Reshaping a nanobody against the antitoxin HigA-1

The target is the bacterial antitoxin HigA-1: MAKKKKKQKDPSLLIHPGEILKSEFLDPMGISMYRLAKSIGVPQTRISNICLGRTSITADTALRLGKFFNMEPEFWSNLQTRYEFDLVLIENGDMLDGIETYQAA

The starting nanobody is: DVQLVESGGGLVQPGGSLRLSCAYSGSIYTIKAIDWYRQAPGKERELVAGIGNEYARPADSTNYADSVKGRFTISRDSAKNTVYLQMNSLKPEDTAVYYCNARRLVPALGPNYWGQGTQVTVSS

Modelled complex:
């Protein structure tokens, strides 16, 4: 097994967007996962799985959350994308070293 | 529950420079932007500069009051959770208490957060 010897992203910065939804939105606002799911017209299991970090926030969910909270839906999509990049970089931060940047003539 | 700590204020001669720091911590994902405000004696608090949250769009967008454009630069060091205000070519009219402010991503999360302020005095 190869040992890591290059810069790696700090694992303490790894935050699933569902954790943000639960701890920074639902809990402070007193909104249950059931109430959120009912309000945005999705199964409660979709919301609970997102909040537990088991599944991603899809574009469909991001749009529904954006409408519900009166915010840019891209907030959720950007968090999801950042999380996915961070996971890859934490697990294999040097995987890109063998790829040469394209050079235009 | 965001905490903001300003530092870097002081006394400086006209034409001098200072760099203010605003360290932020806590629920940082709910911050829409970090802004610098200032309040001179007998005046209302006014916006000086702002920088957008790296998770909102457009990331790290900046804005400036007309009175400071070209002289002040706002920036962020995300590794240190700190926003800076580099103030160059300082004038006596820049004398004020400077406040860091965190705007909330959505109003339902509560009011904006304010720091305690740091005094900047420009005098010969």
């Amino acid at each position: 097994m190869a040992k890591k010897k290059k810069k790696q992203k700090d694992p303490s910065l790894l935050i699933h967007p569902g954790e943000i939804l639960k701890s920074e939105f639902l809990d402070p606002m007193g909104i249950s996962m059931y109430r959120l799911a009912k309000s945005i017209g999705v199964p409660q299991t979709r919301i609970s799985n997102i909040c537990l970090g088991r599944t991603s926030i899809t574009a469909d969910t991001a749009l529904r959350l954006g409408k519900f909270f009166n915010m840019e839906p891209e907030f959720w999509s950007n968090l999801q994308t950042r999380y996915e990049f961070d996971l890859v970089l934490i697990e294999n931060g040097d995987m890109l070293d063998g790829i040469e940047t394209y050079q235009a003539a | 529950d965001v905490q903001l700590v300003e530092s870097g204020g002081g006394l400086v001669q006209p034409g001098g420079s200072l760099r203010l720091s605003c360290a932020y911590s806590g629920s940082i994902y709910t911050i829409k932007a970090i802004d610098w405000y200032r309040q001179a004696p007998g005046k209302e608090r006014e916006l000086v500069a702002g920088i957008g949250n790296e998770y909102a769009r457009p990331a790290d967008s900046t804005n400036y009051a007309d009175s400071v454009k070209g002289r002040f630069t706002i920036s962020r060091d995300s590794a240190k959770n700190t926003v800076y205000l580099q103030m160059n070519s300082l004038k006596p009219e820049d004398t004020a208490v400077y406040y860091c402010n965190a705007r909330r991503l959505v109003p339902a999360l509560g009011p904006n957060y304010w720091g305690q302020g740091t005094q900047v005095t420009v005098s010969s």

The site is largely helical. It combines greasy target side chains, including I20, F25, M29, M71, F75 and L79, with the charges of E24, E72 and R82. The nanobody approaches with all three of its binding loops, CDR1, CDR2 and CDR3. Residues are numbered sequentially along each chain, without an antibody numbering scheme.

Nothing here is measured: every structure and outcome is a computed prediction. Each candidate carries a few replacements in the nanobody and is compared with the reference, the best design so far, which at first is the starting sequence.

The first candidate combines Y55->P and L109->H. Y55, in CDR2, rests against the target's L79 and R82, while L109, in CDR3, lies on its F25 and M29. The pair is expected to reduce affinity, and no reliable bound arrangement emerges. Proline gives up a broad ring and histidine brings polarity to a greasy patch, so either could be responsible.

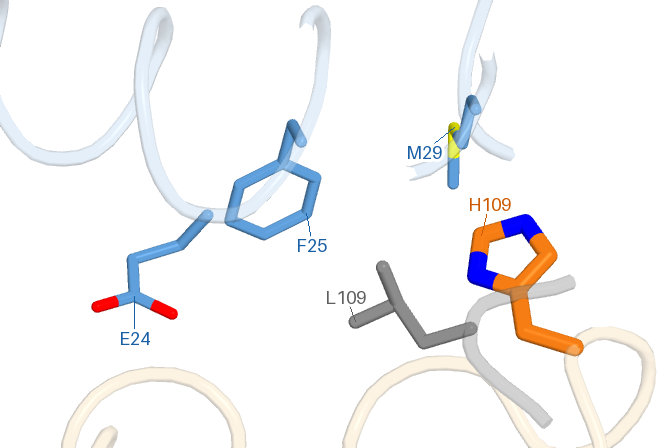
L109->H is laid onto the reference pose near target E24, F25 and M29, with the old side chain gray, the new one orange and target residues blue. These views use one predicted model apiece and draw its polar contacts as dashes; the discussion ignores those that don't recur across predictions.

Next come Y29->K and L109->E. The CDR1 tyrosine sits among the target's I15, I20 and L79, and the leucine covers F25 and M29. This is a poorer predicted binder, with no trustworthy pose. Both replacements put a charge against hydrophobic surface, where shedding water is probably costly.

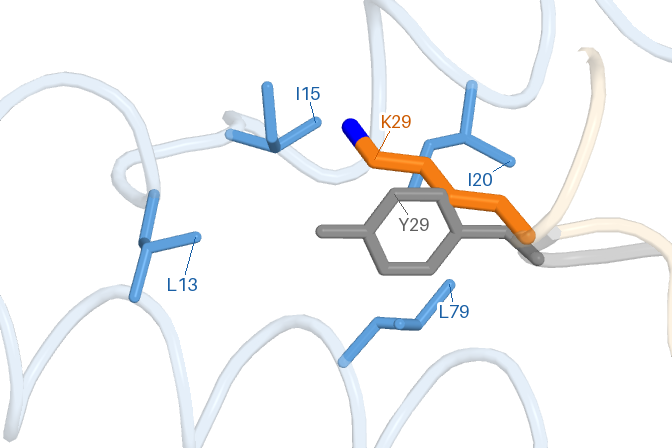
Y29->K is overlaid on the reference pose beside target L13, I15, I20 and L79.

Another candidate makes Y55->F, A56->V and N112->D. Of the old residues, only Y55 holds a steady contact, with the target's L79 and R82. Predicted binding is about the same, and the reference stays. F55 keeps both partners and adds the target's F75, and the nanobody's T30 reaches F25, while V56 and D112 make no lasting contact. The tyrosine hydroxyl appears dispensable.

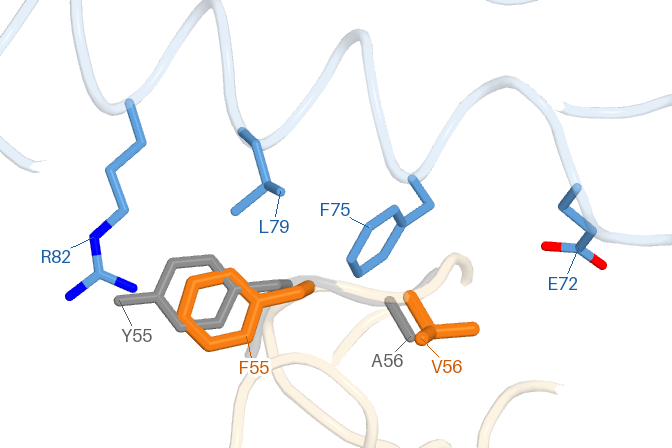
Y55->F and A56->V appear with target E72, F75, L79 and R82.

S27->G, A108->Y and L109->R are tried together. S27 hydrogen bonds to the target's E24, A108 grazes M29, and L109 leans on F25 and M29. The calculation disfavors the set and cannot place it with confidence. A lost hydrogen bond, added bulk and a charge on the greasy patch are all possible causes.

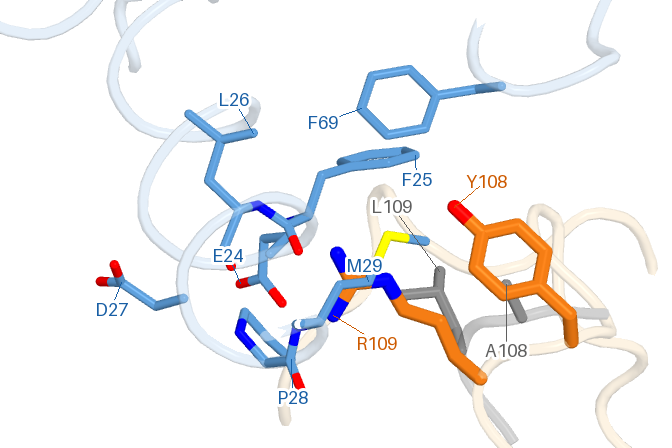
L109->R and A108->Y are superimposed on the reference pose near target E24, F25, P28, M29 and F69.

E54->D and V106->Y alter a salt bridge to the target's R82 and a contact with its M71, respectively. The candidate is predicted to bind worse, and its position is uncertain. Aspartate keeps the charge but may fall short of the arginine, and tyrosine may be too large for the valine's space.

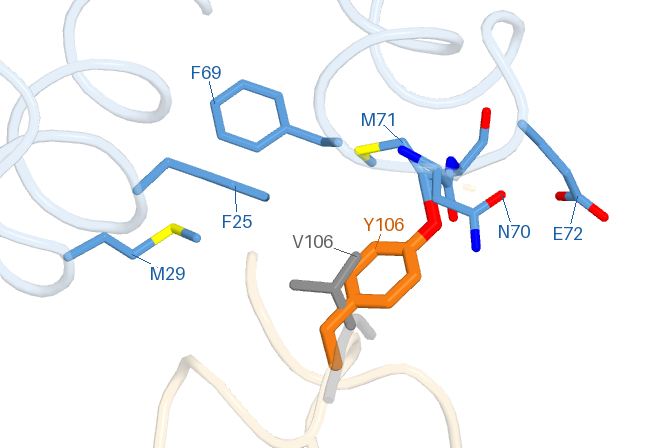
V106->Y is shown among target F25, M29, F69, N70, M71 and E72.

With Y55->E and L109->P, the side chains facing the target's L79 and R82 and its F25 and M29 change again. The combination is expected to hurt, and it yields no dependable complex. Glutamate might pair with R82, but it cannot cover L79 as a ring does, and proline may distort CDR3.

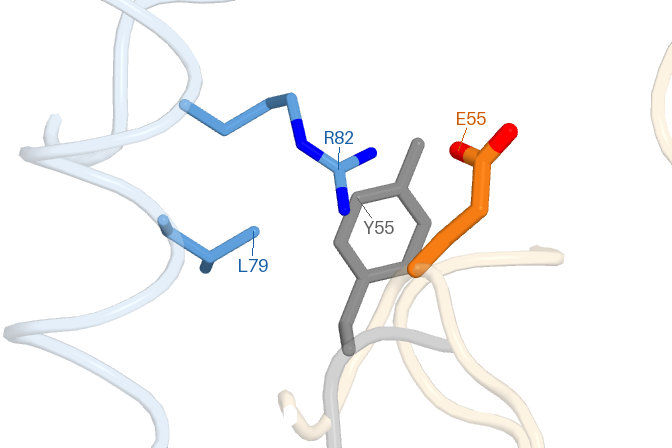
Y55->E is laid onto the reference pose next to target L79 and R82.

Y55->N is then paired with V106->P, replacing the ring on the target's L79 and R82 and the valine on its M71. The result is a poorer predicted binder whose placement is unresolved. Asparagine offers little hydrophobic surface, while a proline directly before the nanobody's P107 could overconstrain the loop.

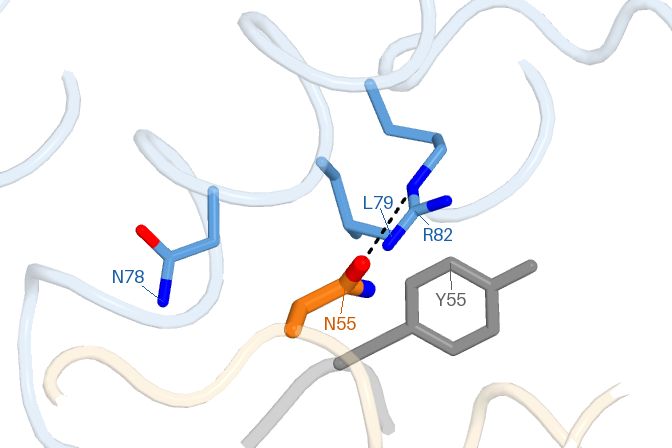
Y55->N is drawn with target N78, L79 and R82.

The next candidate joins T30->E to Y55->F. T30 lies against the target's E24, and Y55 against L79 and R82. Affinity is expected to fall, and no convincing pose is found. Since phenylalanine was tolerated earlier, suspicion falls on the new glutamate, which would sit beside the like charge of E24.

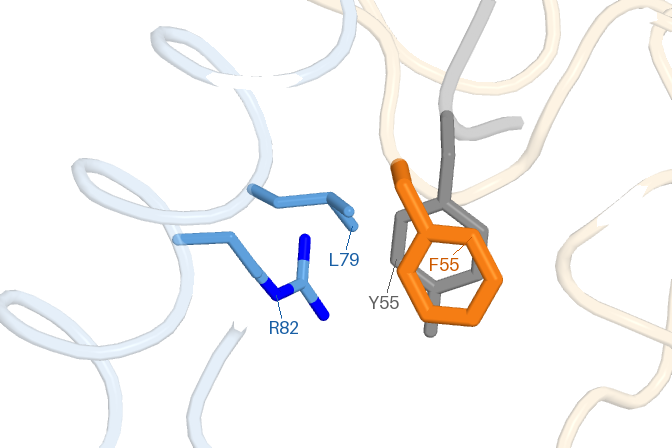
Y55->F is shown beside target L79 and R82.

T30->I and L109->G change the threonine touching the target's E24 and the leucine on its F25 and M29. The calculation disfavors this pair, leaving the binding geometry unclear. Glycine removes the leucine's side chain entirely, which could be explanation enough, though isoleucine may also be a poor neighbor for an acid.

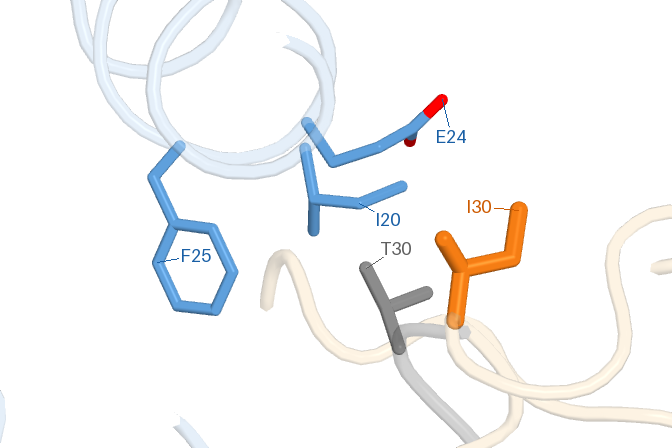
T30->I appears with target I20, E24 and F25.

R57->K comes with L109->M. R57, in CDR2, only brushes the target's E72 and N78, while L109 covers F25 and M29. Predicted affinity is essentially unchanged, so neither replacement is kept. K57 makes a backbone hydrogen bond with E72 and lies against E74, M109 retains both of the leucine's partners, and the nanobody's V106 reaches F25. Methionine seems a workable substitute, being similarly greasy and able to flex to fit.

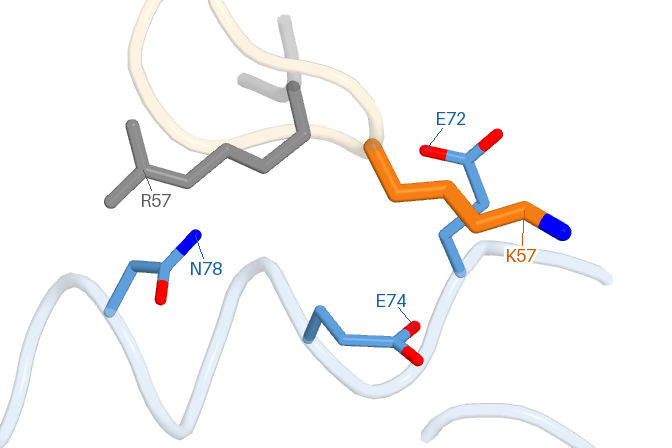
R57->K is drawn near target E72, E74 and N78.

A56->V and R57->P change adjacent CDR2 residues, an alanine with no steady partner and the arginine that skims the target's E72 and N78. Together they are expected to enhance affinity, and this candidate becomes the reference. V56 now nestles against E72 and F75, and P57 against E74. In CDR1, S27 loses its hydrogen bond to the target's E24, but Y29 gains contact and a backbone hydrogen bond there, and T30 reaches F25. Valine made no steady contact in its earlier setting, so proline may be shaping the loop to present it.

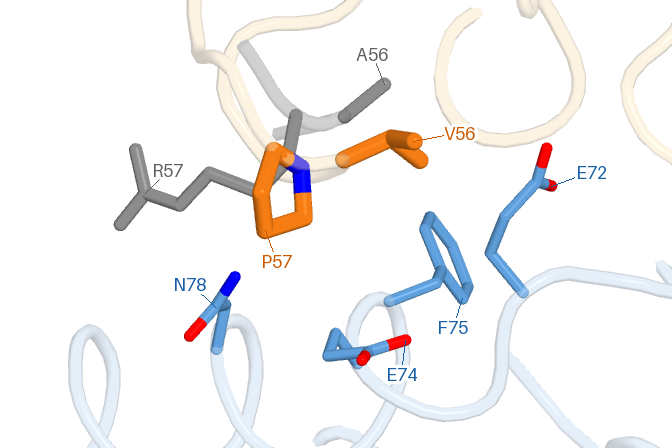
R57->P and A56->V are shown with target E72, E74, F75 and N78.

On this background come I28->L, Y55->Q and L109->I. I28 has only a glancing contact with the target's E24, and L109 still lies on F25 and M29. Y55 now spans F75, N78, L79 and R82, with a backbone hydrogen bond to N78. The candidate is predicted to bind far worse and has no reliable pose. Losing the ring is the likeliest cause, although the altered branching at 28 and 109 could matter too.

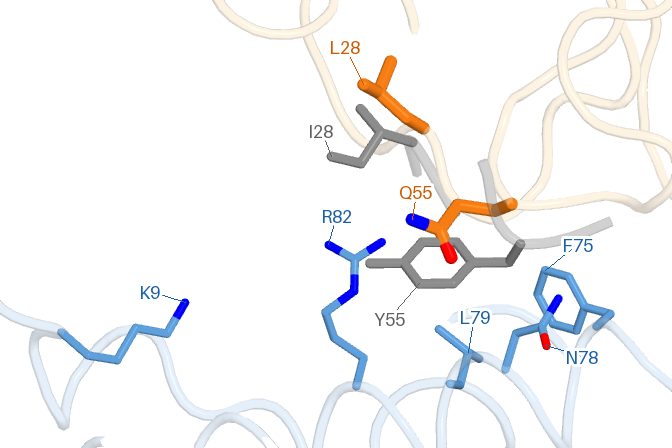
Y55->Q and I28->L appear with target K9, F75, N78, L79 and R82.

Y55->R, V56->T and L109->T replace the ring on the target's F75, N78, L79 and R82, the valine on E72 and F75, and the leucine on F25 and M29. The calculation strongly disfavors them and settles on no clear arrangement. All three make a packing side chain more polar, and the arginine may also be repelled by R82.

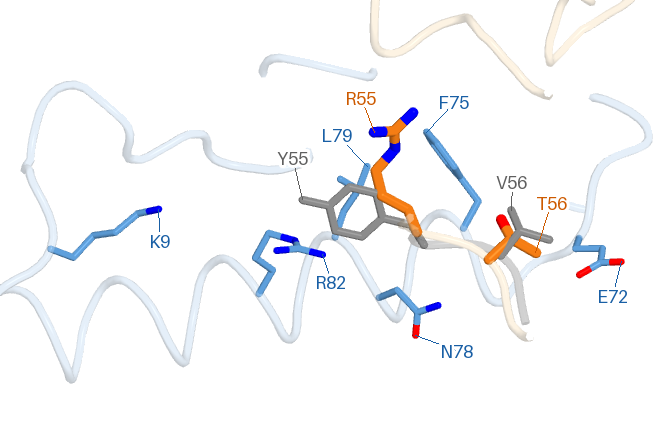
Y55->R and V56->T are drawn with target K9, E72, F75, N78, L79 and R82.

In CDR1, S27->K and T30->R replace small residues that both touch the target's E24, with T30 also meeting F25. This is a much poorer predicted binder, and it cannot be docked with confidence. Positive charges beside a glutamate look attractive, but these long side chains may not fit where the loop runs so close to the target.

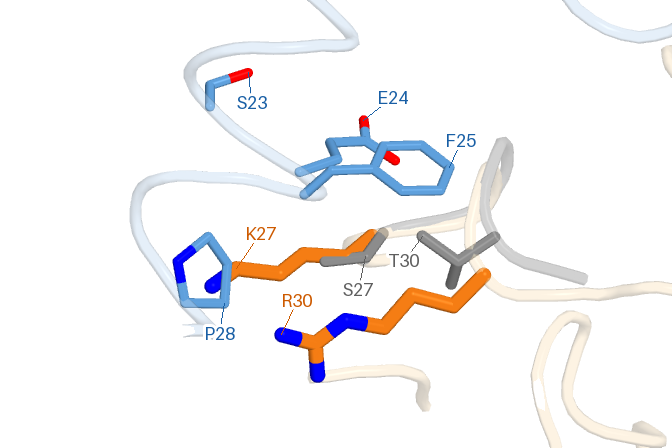
T30->R and S27->K are overlaid on the reference pose near target S23, E24, F25 and P28.

G52->P and P57->R change a glycine with no steady contact and the proline on the target's E74. The pair is expected to hurt. P52 finds no partner, and the restored R57 touches E72 and E74, but V56 slips off E72. S27 regains its hydrogen bond to the target's E24 while Y29 loses its hold there. This partial return to the starting contacts fits a loop-shaping role for P57, though losing glycine's flexibility may contribute.

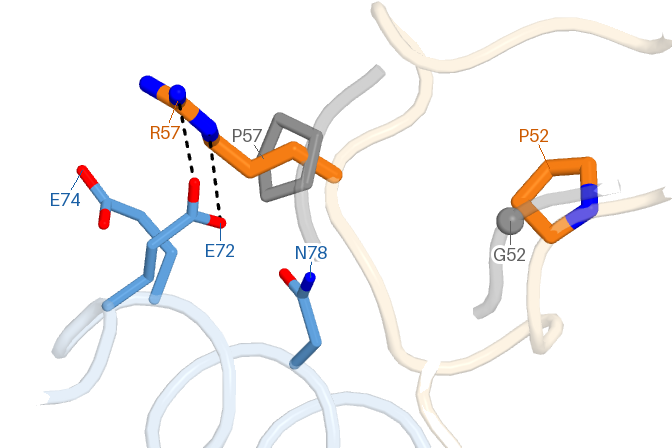
P57->R and G52->P are shown with target E72, E74 and N78.

K32->R is combined with Y55->F. K32, in CDR1, hardly reaches the target's E72, while Y55 lies across F75, N78, L79 and R82. This candidate is predicted to bind better and takes over as the reference. R32 forms a salt bridge with E72, and F55 preserves the tyrosine's contacts, including the backbone hydrogen bond to N78. The bridge is a plausible source of the gain, but the two replacements are not tested separately.

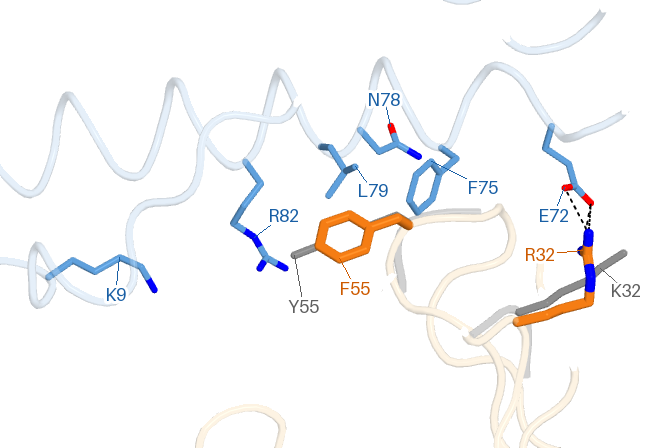
Y55->F and K32->R appear with target K9, E72, F75, N78, L79 and R82.

R32->K, F55->G and V56->E then alter the bridge to the target's E72, the ring over F75, N78, L79 and R82, and the valine on E72 and F75. Affinity is expected to drop sharply, and no credible pose remains. Lysine at least keeps the charge, so the likelier problems are the missing ring and an acid placed against E72.

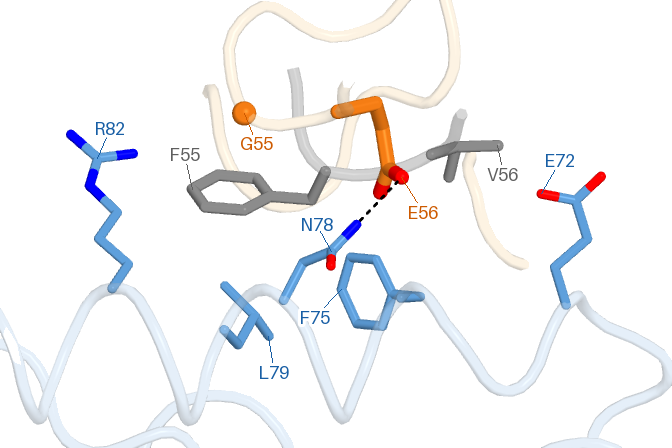
F55->G and V56->E are drawn with target E72, F75, N78, L79 and R82.

E54->R and P57->W replace the glutamate paired with the target's R82 and the proline against its E74. The candidate is heavily disfavored by the calculation, with its placement left in doubt. The charge reversal probably turns attraction into repulsion, and tryptophan trades a compact backbone constraint for considerable bulk.

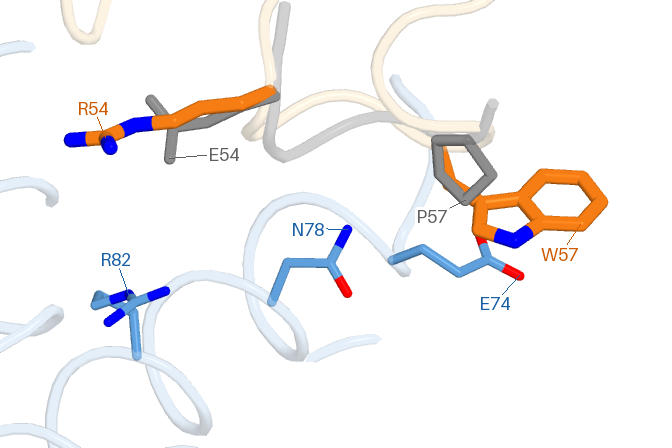
P57->W and E54->R are shown near target E74, N78 and R82.

Another candidate carries Y29->H, R32->K and P111->N. Y29 sits against the target's I15, I20 and L79, R32 bridges to E72, and P111 has no steady contact. The set is expected to enhance affinity and becomes the reference. H29 gives up I15 and L79, keeps I20, and engages E24 through both backbone and side-chain hydrogen bonds. K32 maintains the salt bridge, so arginine is not required, and N111 stays off the target. Elsewhere, the nanobody's I28 gains a backbone hydrogen bond to E24, P107 meets N70, and V106 leaves M71. Histidine may suit this spot by keeping a ring for I20 while offering a polar edge to E24, though it cannot be given sole credit.

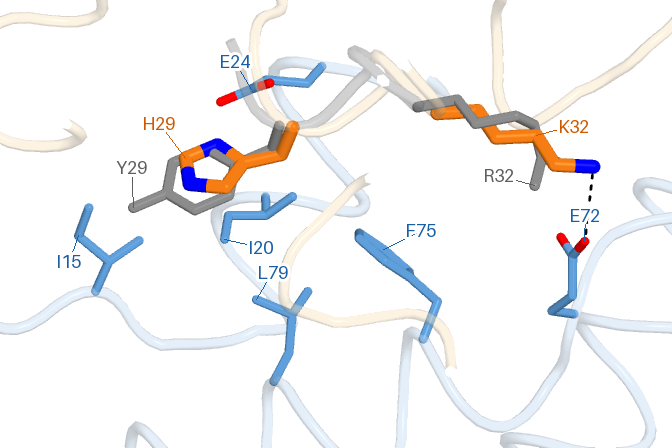
Y29->H and R32->K appear with target I15, I20, E24, E72, F75 and L79.

That reference is the best design overall, a far better predicted binder than the start, with a confidently modelled interface. It retains Y29->H, Y55->F, A56->V, R57->P and P111->N, and position 32 is back to lysine.

Its sequence is: DVQLVESGGGLVQPGGSLRLSCAYSGSIHTIKAIDWYRQAPGKERELVAGIGNEFVPPADSTNYADSVKGRFTISRDSAKNTVYLQMNSLKPEDTAVYYCNARRLVPALGNNYWGQGTQVTVSS

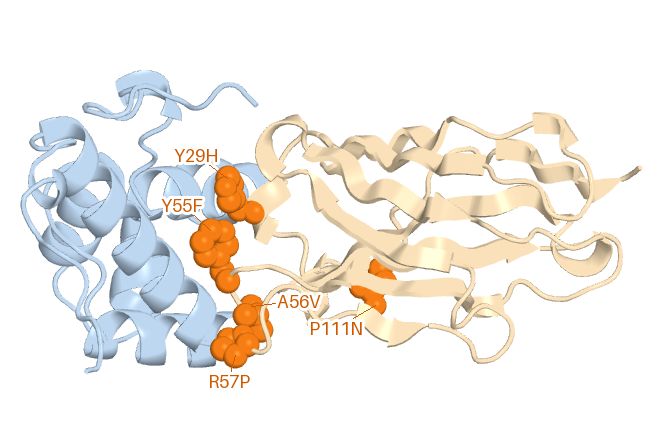
The final complex shows the target in pale blue, the nanobody in pale orange and side chains that differ from the start as orange spheres.

For this target, the predictions favor hydrophobic packing bordered by well-placed polar partners. In CDR2, that means an aromatic ring at nanobody position 55, phenylalanine or tyrosine, over the target's F75, N78, L79 and R82. Beside it, glutamate at 54 pairs with R82, and valine at 56 with proline at 57 fits against E72, E74 and F75.

In CDR1, the calculation favors close hydrogen bonding to the target's E24, with histidine at 29, small residues at 27 and 30, and lysine or arginine at 32 to pair with E72. In CDR3, it favors greasy side chains: L105 on the target's M71 and F75, V106 on F25 and F69, and leucine or methionine at 109 on M29.

The predictions argue against losing the ring at 55, putting charged, polar or tiny residues at 109, placing like charges beside the target's E24, E72 or R82, and crowding positions 27 and 30 with long side chains. Because every candidate changes several residues at once, these are patterns across candidates, and each single preference remains an inference.